Target, aconitate hydratase 2 from Gammaproteobacteria: MLADYKQHSAERAEKGIPPKPLTAEQVAQLVKLLQSAVPEEGDLLLQLLTHHVPSGVDDAAKIKAEFLDHIAQQKADSPLITREEAVRLLGTMQGDITYSH

Starting antibody Fv, numbered sequentially along each chain: VH: EVQLQESGPSLVKPSQTLSLTCSVTGDSLRFNKWSWIRKFPGNKLEYMGYIDFLGDTKYHPSLKSRISITRDTSKNQYYLQLNSVTTEDTATYYCARNGRGYWGQGTSVTVSS VL: DIVLTQSPATLSVTPGDSVSLSCRASQSISYYLHWYQQKSHESPRLLIKYASTLLSGIPSRFSGSGSGTDFTLSINSVETEDFGMYFCQQLYSFPYTFGGGTKLEIK

Predicted complex (target, then binder):
Amino acid sequence: MLADYKQHSAERAEKGIPPKPLTAEQVAQLVKLLQSAVPEEGDLLLQLLTHHVPSGVDDAAKIKAEFLDHIAQQKADSPLITREEAVRLLGTMQGDITYSH
Amino acid sequence: EVQLQESGPSLVKPSQTLSLTCSVTGDSLRFNKWSWIRKFPGNKLEYMGYIDFLGDTKYHPSLKSRISITRDTSKNQYYLQLNSVTTEDTATYYCARNGRGYWGQGTSVTVSS
Amino acid sequence: DIVLTQSPATLSVTPGDSVSLSCRASQSISYYLHWYQQKSHESPRLLIKYASTLLSGIPSRFSGSGSGTDFTLSINSVETEDFGMYFCQQLYSFPYTFGGGTKLEIK
Repeated sequence: MLADYKQHSAERAEKGIPPKPLTAEQVAQLVKLLQSAVPEEGDLLLQLLTHHVPSGVDDAAKIKAEFLDHIAQQKADSPLITREEAVRLLGTMQGDITYSH
Repeated sequence: EVQLQESGPSLVKPSQTLSLTCSVTGDSLRFNKWSWIRKFPGNKLEYMGYIDFLGDTKYHPSLKSRISITRDTSKNQYYLQLNSVTTEDTATYYCARNGRGYWGQGTSVTVSS
Repeated sequence: DIVLTQSPATLSVTPGDSVSLSCRASQSISYYLHWYQQKSHESPRLLIKYASTLLSGIPSRFSGSGSGTDFTLSINSVETEDFGMYFCQQLYSFPYTFGGGTKLEIK
């Protein structure tokens, strides 16, 4: 996932255009990497999750929001994302996620 | 609340296959590693392996030839199959989810003739 | 496989004592270590994740420290409910091995 994305990003940078937003499949793989016990390239993973996922009702955005919501509710963990950071990131998605207890 | 519950036989004969089910309630099989762990007599714990939310598995090298972990997302269950058991496989078997200490109650399995 | 050696095997104390339990790894595992408590007839309970992060709902008398190869679980002023088994687990490299455990028992 990361090697292919880096190549994609480099090819688009040569043309002066940004990389494409992550697809839902790519976000699912990103979540798997974020849940590795010893994640490699953690800064890149966080950058992708934070800034390269489509906004709104896209399936990719839904996977991101569900993952962050699971971390906020302590139903999932990542060594790179605290509960507090998950709540903050959900807030930047313009309140797409409702916490319920 | 996320809850995990093991079920299966408590007695298995040597050379048979041990089959256990973990039923998960309170959430779906998402975003995590869903594990099998066993505790031998004498309080020794062994991490047997996992299946993740994408269906990918990883197995302890000493078990790799005889272990299988599978899932049925429609039933919200995942499974342990351990082939060719011996008395050394007598243990309490737990299903567990990574990260939060969500463990089932455990099921005691004795391998005996 | 990464071997975790816990010491002592048994620790006998009186309620109110403060104690430290050791977990030593056969190679560096950075901060990728969890601490569990298991009481008789119960499932293990996660106390500390990533060497030092206390889980929500765990009493503040528990704390974890260390990195690399040497890790410590500390209990400040042991209470009667704290007696049981304690074990560490490394998450640095699969298989995610456990230590042999320390039994905390009443003196």

All structures and outcomes here were computed predictions, and none was confirmed by experiment.

Design 1 made heavy F31Y. Status: predicted affinity greatly diminished versus the starting antibody, which remained the incumbent. In CDR-H1, Phe31 had nestled among target Val31, Ile63, Glu66, Phe67 and His70, with a backbone hydrogen bond to Gln35. The tyrosine variant could not be placed reliably. This largely nonpolar pocket between helices probably lacked room or a partner for the added hydroxyl.

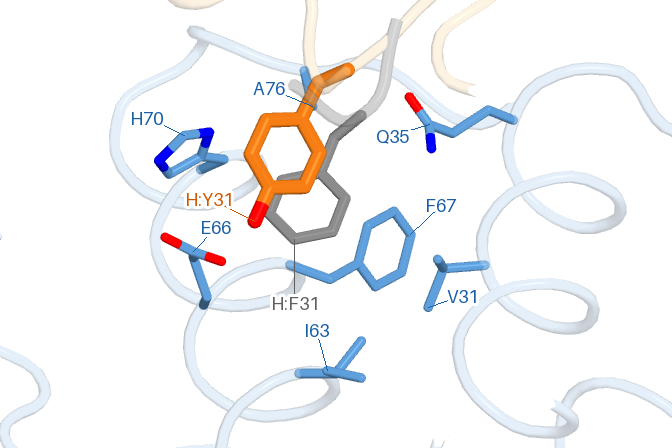
Heavy F31Y by target Val31, Ile63, Phe67 and His70, with the old side chain gray, the new one orange and target residues blue. In every panel, a dashed line is a polar contact in that particular model; only those that persist from model to model count as bonds in the text.

Design 2 made light S56L. Against the incumbent, it likely tied on predicted binding and was not kept. In CDR-L2, Ser56 had only grazed target Gln74, whereas leucine packed against it. Extra nonpolar contact with this polar residue apparently offered little.

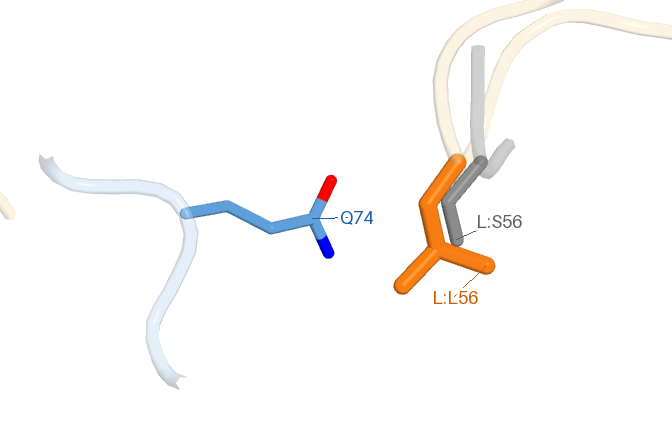
Light S56L beside target Gln74.

Design 3 made heavy R100E. In silico, affinity improved, and this became the incumbent. Both side chains lay against target Gln74 from CDR-H3, although glutamate came near the like charge of target Asp77. Heavy Asp52 and Leu54 gained packing on target Lys32 and Gln29, respectively, while heavy Asp27 lost its hydrogen bond to target His70. The local contacts did not explain the gain.

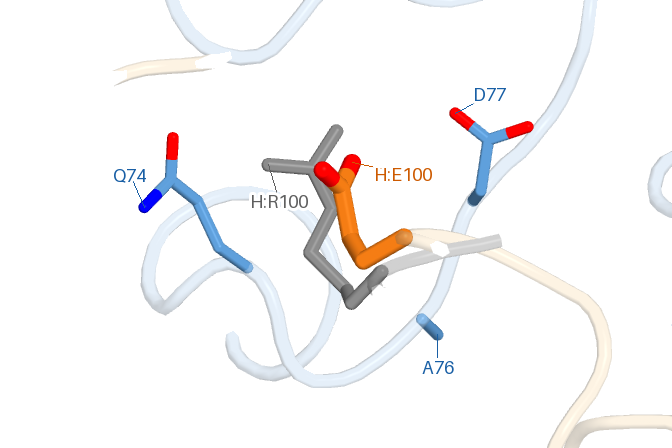
Heavy R100E with target Gln74, Ala76 and Asp77.

Design 4 made light Y31F. Predicted affinity fell sharply relative to the incumbent, and the mutation was dropped. In CDR-L1, Tyr31 had just brushed target Pro79, and the variant had no dependable binding pose. So slight a contact did not account for so large a loss.

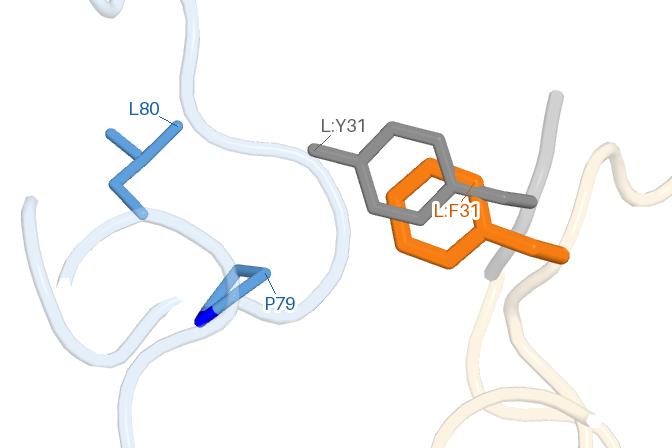
Light Y31F near target Pro79 and Leu80.

Design 5 combined heavy L29S and W34L. Status: predicted affinity improved, and both CDR-H1 mutations were carried forward. Leu29 had made no steady target contact, but Ser29 packed against target His70 and Lys75, hydrogen bonding to the histidine and the lysine backbone. Neither residue at heavy 34 engaged the target consistently. Elsewhere, new packing included heavy Phe53 on target Ala28 and heavy Glu100 on target Lys75, while heavy Asn32 lost contacts with target Gln35, Lys75 and Ala76. A small hydroxyl side chain plausibly suited this polar patch, but neither mutation could be credited alone.

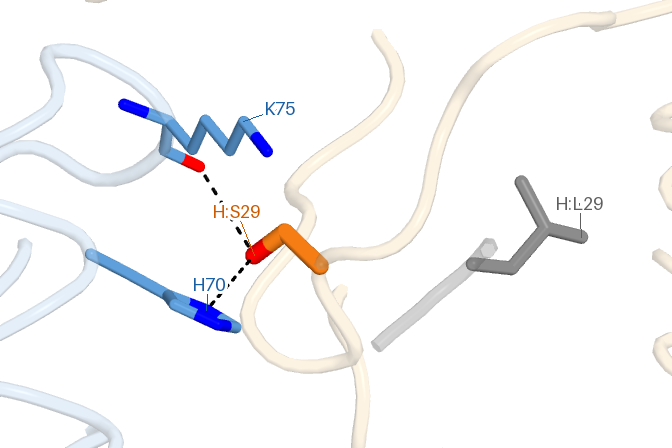
Heavy L29S with target His70 and Lys75, the old binder laid onto the new pose.

Design 6 combined heavy Y50K and F53L. Against the incumbent, it was predicted to lose heavily on binding and was discarded. In CDR-H2, Tyr50 had no stable target contact, while Phe53 covered target Ala28, Val31 and Lys32. No trustworthy complex emerged. Either removing the ring from that helix or adding a positive charge could have been responsible.

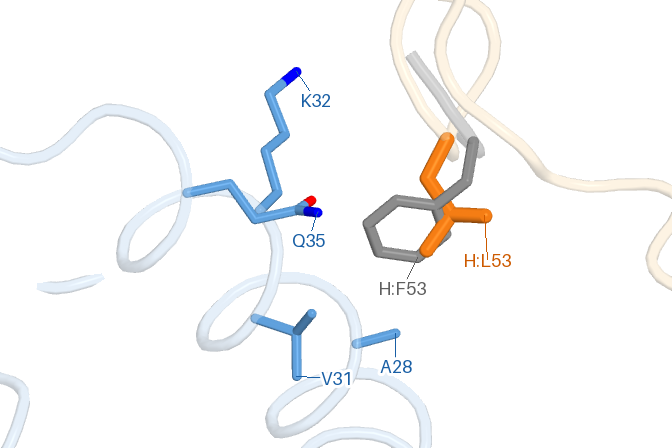
Heavy F53L by target Ala28, Val31 and Lys32, the variant laid onto the earlier pose.

Design 7 combined heavy S29L and E100T. In silico, affinity was on par with the incumbent, which stayed. Restoring Leu29 gave up the contacts with target His70 and Lys75. Thr100 packed against target Lys75 and Ala76 as glutamate had, but lacked its hydrogen bond to the Asp77 backbone. The tie suggested that heavy Ser29 was dispensable and W34L might have contributed earlier, though compensation by threonine remained possible.

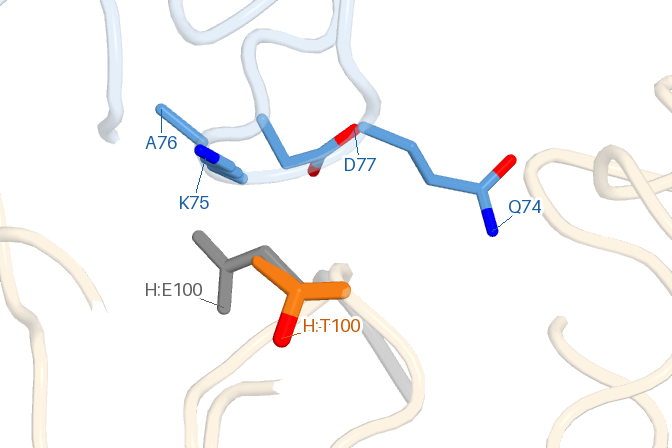
Heavy E100T with target Gln74, Lys75, Ala76 and Asp77.

Design 8 paired heavy G99A with light Y32F. Predicted affinity held at the incumbent's level, and neither was kept. In CDR-H3, Gly99 had skimmed target Asp77, whereas alanine packed against Ala76 and Asp77. The CDR-L1 ring stayed on target Val38 and Pro79 but exchanged Ala37 for Pro39. Heavy Glu100 lost its contacts with target Ala76 and Asp77, so gains and losses may have cancelled.

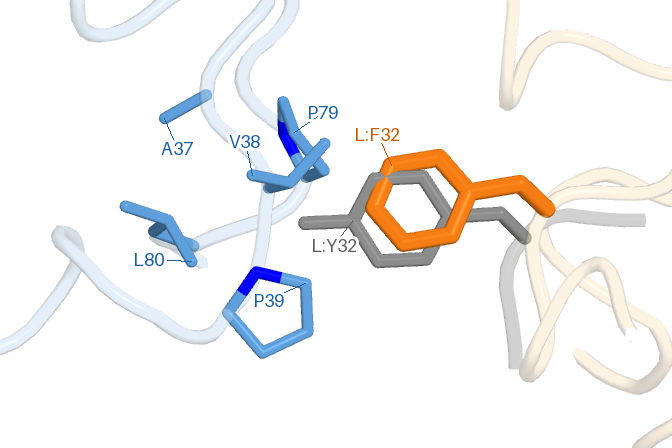
Light Y32F among target Ala37, Val38, Pro39 and Pro79.

Design 9 made light Y31F again, on the newer incumbent. Status: predicted affinity retained, with the incumbent unchanged. Here Tyr31 had hydrogen bonded to the backbone of target Pro79, which phenylalanine only grazed. That bond seemed expendable, and the contrast with design 4 suggested that this mutation's effect depended on the rest of the antibody.

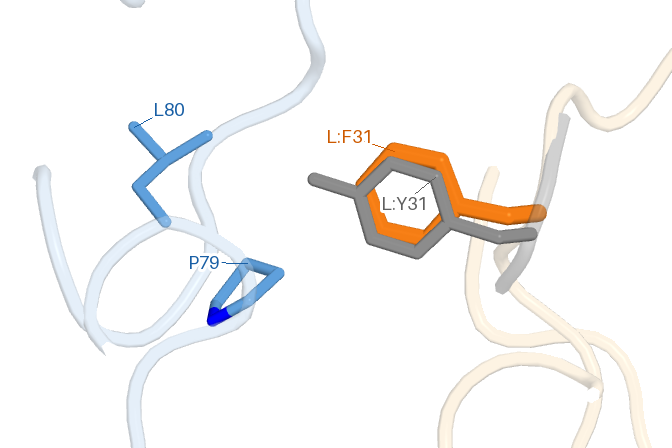
Light Y31F beside target Pro79 and Leu80.

Design 10 combined heavy R30Y and L54F. Against the incumbent, it lost badly on modelled binding and was rejected. Arg30 in CDR-H1 had formed a salt bridge with target Glu66, and Leu54 in CDR-H2 had rested on target Lys32. The variant's placement was uncertain. Losing the charge pair was a plausible cause, as was crowding by the larger ring.

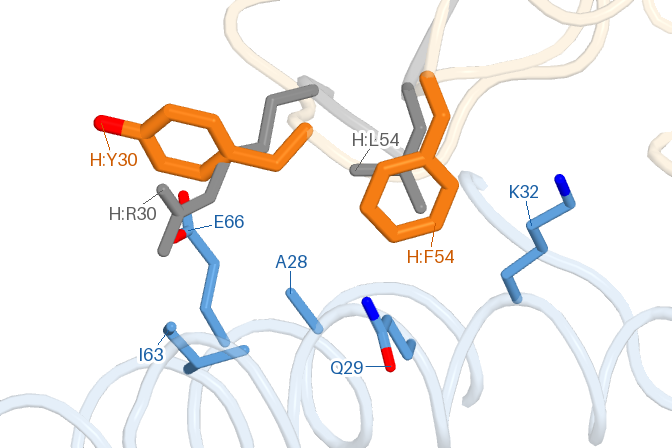
Heavy L54F and R30Y with target Ala28, Gln29, Lys32, Ile63 and Glu66.

Design 11 made heavy F53E. In silico, affinity declined steeply, and the incumbent stood. Phe53 had lain across target Ala28, Val31 and Lys32, and glutamate yielded no credible pose. Together with design 6, this suggested that the helix face favored a broad nonpolar ring, even with a lysine available to pair with an acid.

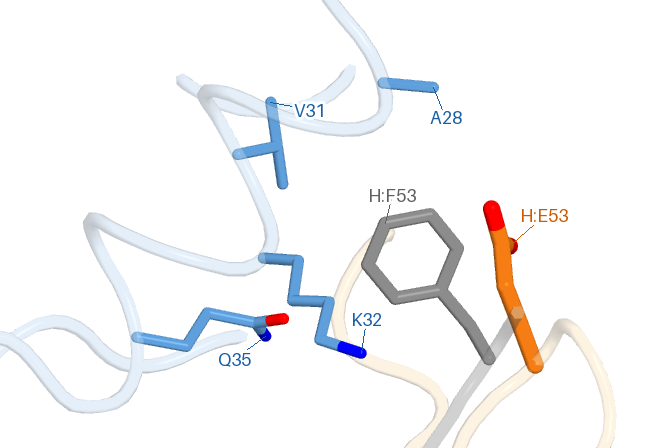
Heavy F53E by target Ala28, Val31 and Lys32, the variant superimposed on the earlier pose.

Design 12 combined heavy S28Y and G99S. With the incumbent as reference, computed affinity was maintained, and both were set aside. In CDR-H1, Ser28 had lacked steady contact, and tyrosine scarcely reached target Lys75. Ser99 packed more closely against target Asp77 than glycine had, but heavy Glu100 lost contacts with target Lys75 and Asp77. As in design 8, enlarging heavy 99 seemed only to redistribute contacts.

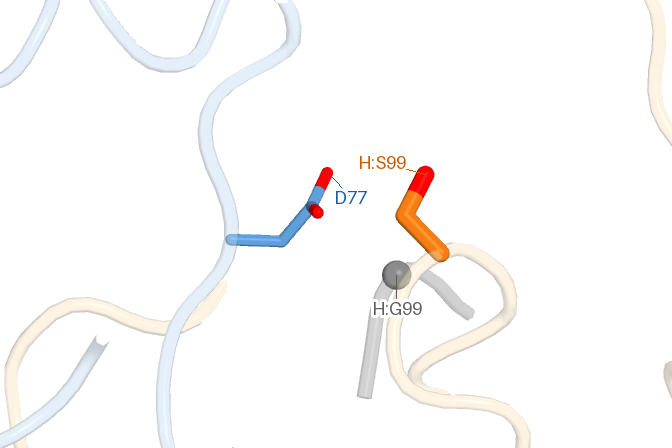
Heavy G99S beside target Asp77.

Design 13 paired heavy K33P with light Y31F. Status: predicted affinity improved, making this the incumbent. In CDR-H1, Lys33 had brushed target Gln35 and Ser36, and proline brushed only Gln35. Light Phe31 again gave up the bond to target Pro79. Heavy Asn32 replaced heavy Arg97 in bonding to the target Lys75 backbone, and heavy Glu100 lost contacts with target Ala76 and Asp77. Because Y31F alone had tied on the same background, the gain pointed to proline, alone or in concert with it. Proline may have stiffened the loop in a useful shape, since its direct contact explained little.

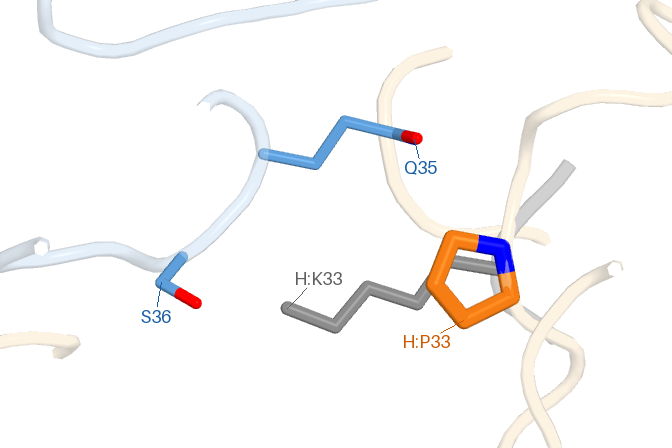
Heavy K33P near target Gln35 and Ser36.

Design 14 made heavy D56L. Predicted affinity dropped far below the incumbent's, and the mutation was discarded. In CDR-H2, Asp56 had formed a salt bridge with target Lys32, and the leucine variant could not be positioned with confidence. The lysine apparently needed this acid even with heavy Asp52 still present.

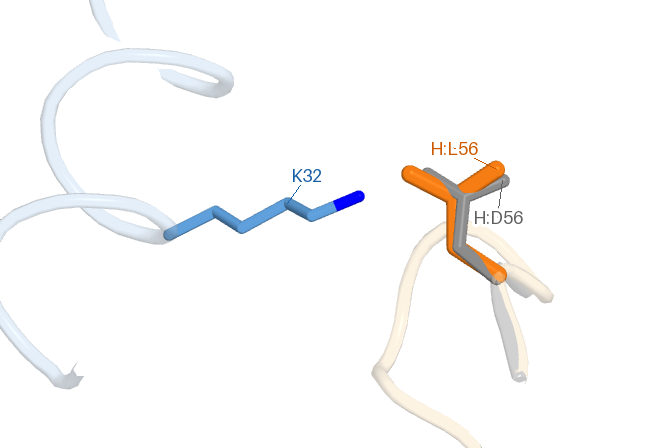
Heavy D56L with target Lys32, the variant laid onto the earlier pose.

Design 15 paired heavy S29E with light Y50F. Against the incumbent, it was predicted to lose by a wide margin and was not kept. Heavy Glu29 preserved serine's contacts with target His70 and Lys75 and added Ala76, but heavy Asp27 lost its packing on Lys75. In CDR-L2, Phe50 still lay against target Asp77 and Pro79 but lacked tyrosine's hydrogen bond to Asp77. Depriving that carboxylate of a partner could have been costly, as could placing a larger, charged residue at heavy 29. The two were not separated.

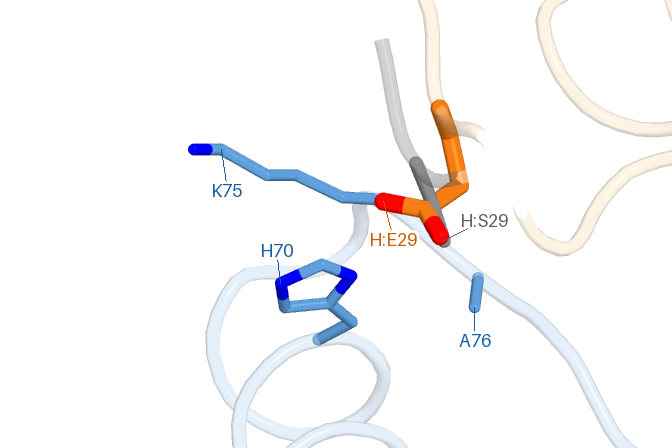
Heavy S29E with target His70, Lys75 and Ala76.

The best overall was design 13, which carried heavy L29S, K33P, W34L and R100E with light Y31F. It had a confidently modelled interface and was predicted to bind far better than the start.

Final sequence: VH: EVQLQESGPSLVKPSQTLSLTCSVTGDSSRFNPLSWIRKFPGNKLEYMGYIDFLGDTKYHPSLKSRISITRDTSKNQYYLQLNSVTTEDTATYYCARNGEGYWGQGTSVTVSS VL: DIVLTQSPATLSVTPGDSVSLSCRASQSISFYLHWYQQKSHESPRLLIKYASTLLSGIPSRFSGSGSGTDFTLSINSVETEDFGMYFCQQLYSFPYTFGGGTKLEIK

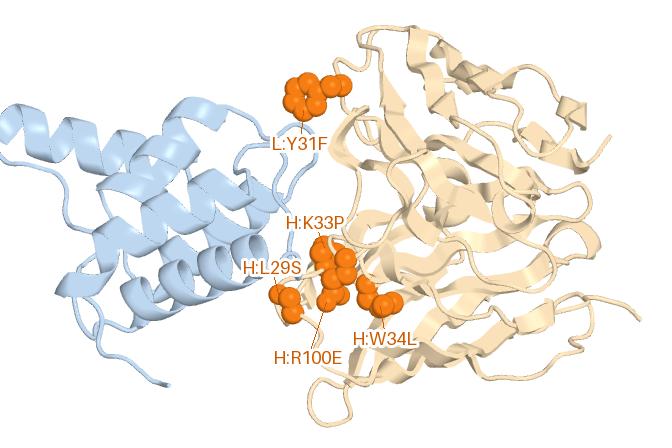
The whole final complex, with the target pale blue, the binder pale orange and side chains that differ from the start as orange spheres.

The predictions favored phenylalanine at heavy 31 for the pocket around target Val31, Ile63 and Phe67, and phenylalanine at heavy 53 for the helix face from target Ala28 to Lys32, with heavy Leu54 alongside. Complementary charges surrounded them: heavy Asp52 and Asp56 for target Lys32, heavy Arg30 for target Glu66, heavy Asp27 for target Lys75, and light Lys49 for target Asp77, which also accepted a hydrogen bond from light Tyr50. Of these polar partners, only heavy Asp56 was tested alone.

The predictions also favored glutamate over arginine at heavy 100, and a CDR-H1 containing Ser29, Pro33 and Leu34, each introduced with another mutation. Added packing at light 56 or heavy 99 brought no evident benefit. The changes to avoid were a hydroxyl on the heavy 31 ring, an acid at heavy 53 and a nonpolar replacement for heavy Asp56. With less certainty about which mutation was at fault, the predictions also disfavored heavy Y50K with F53L, heavy R30Y with L54F, and heavy S29E with light Y50F.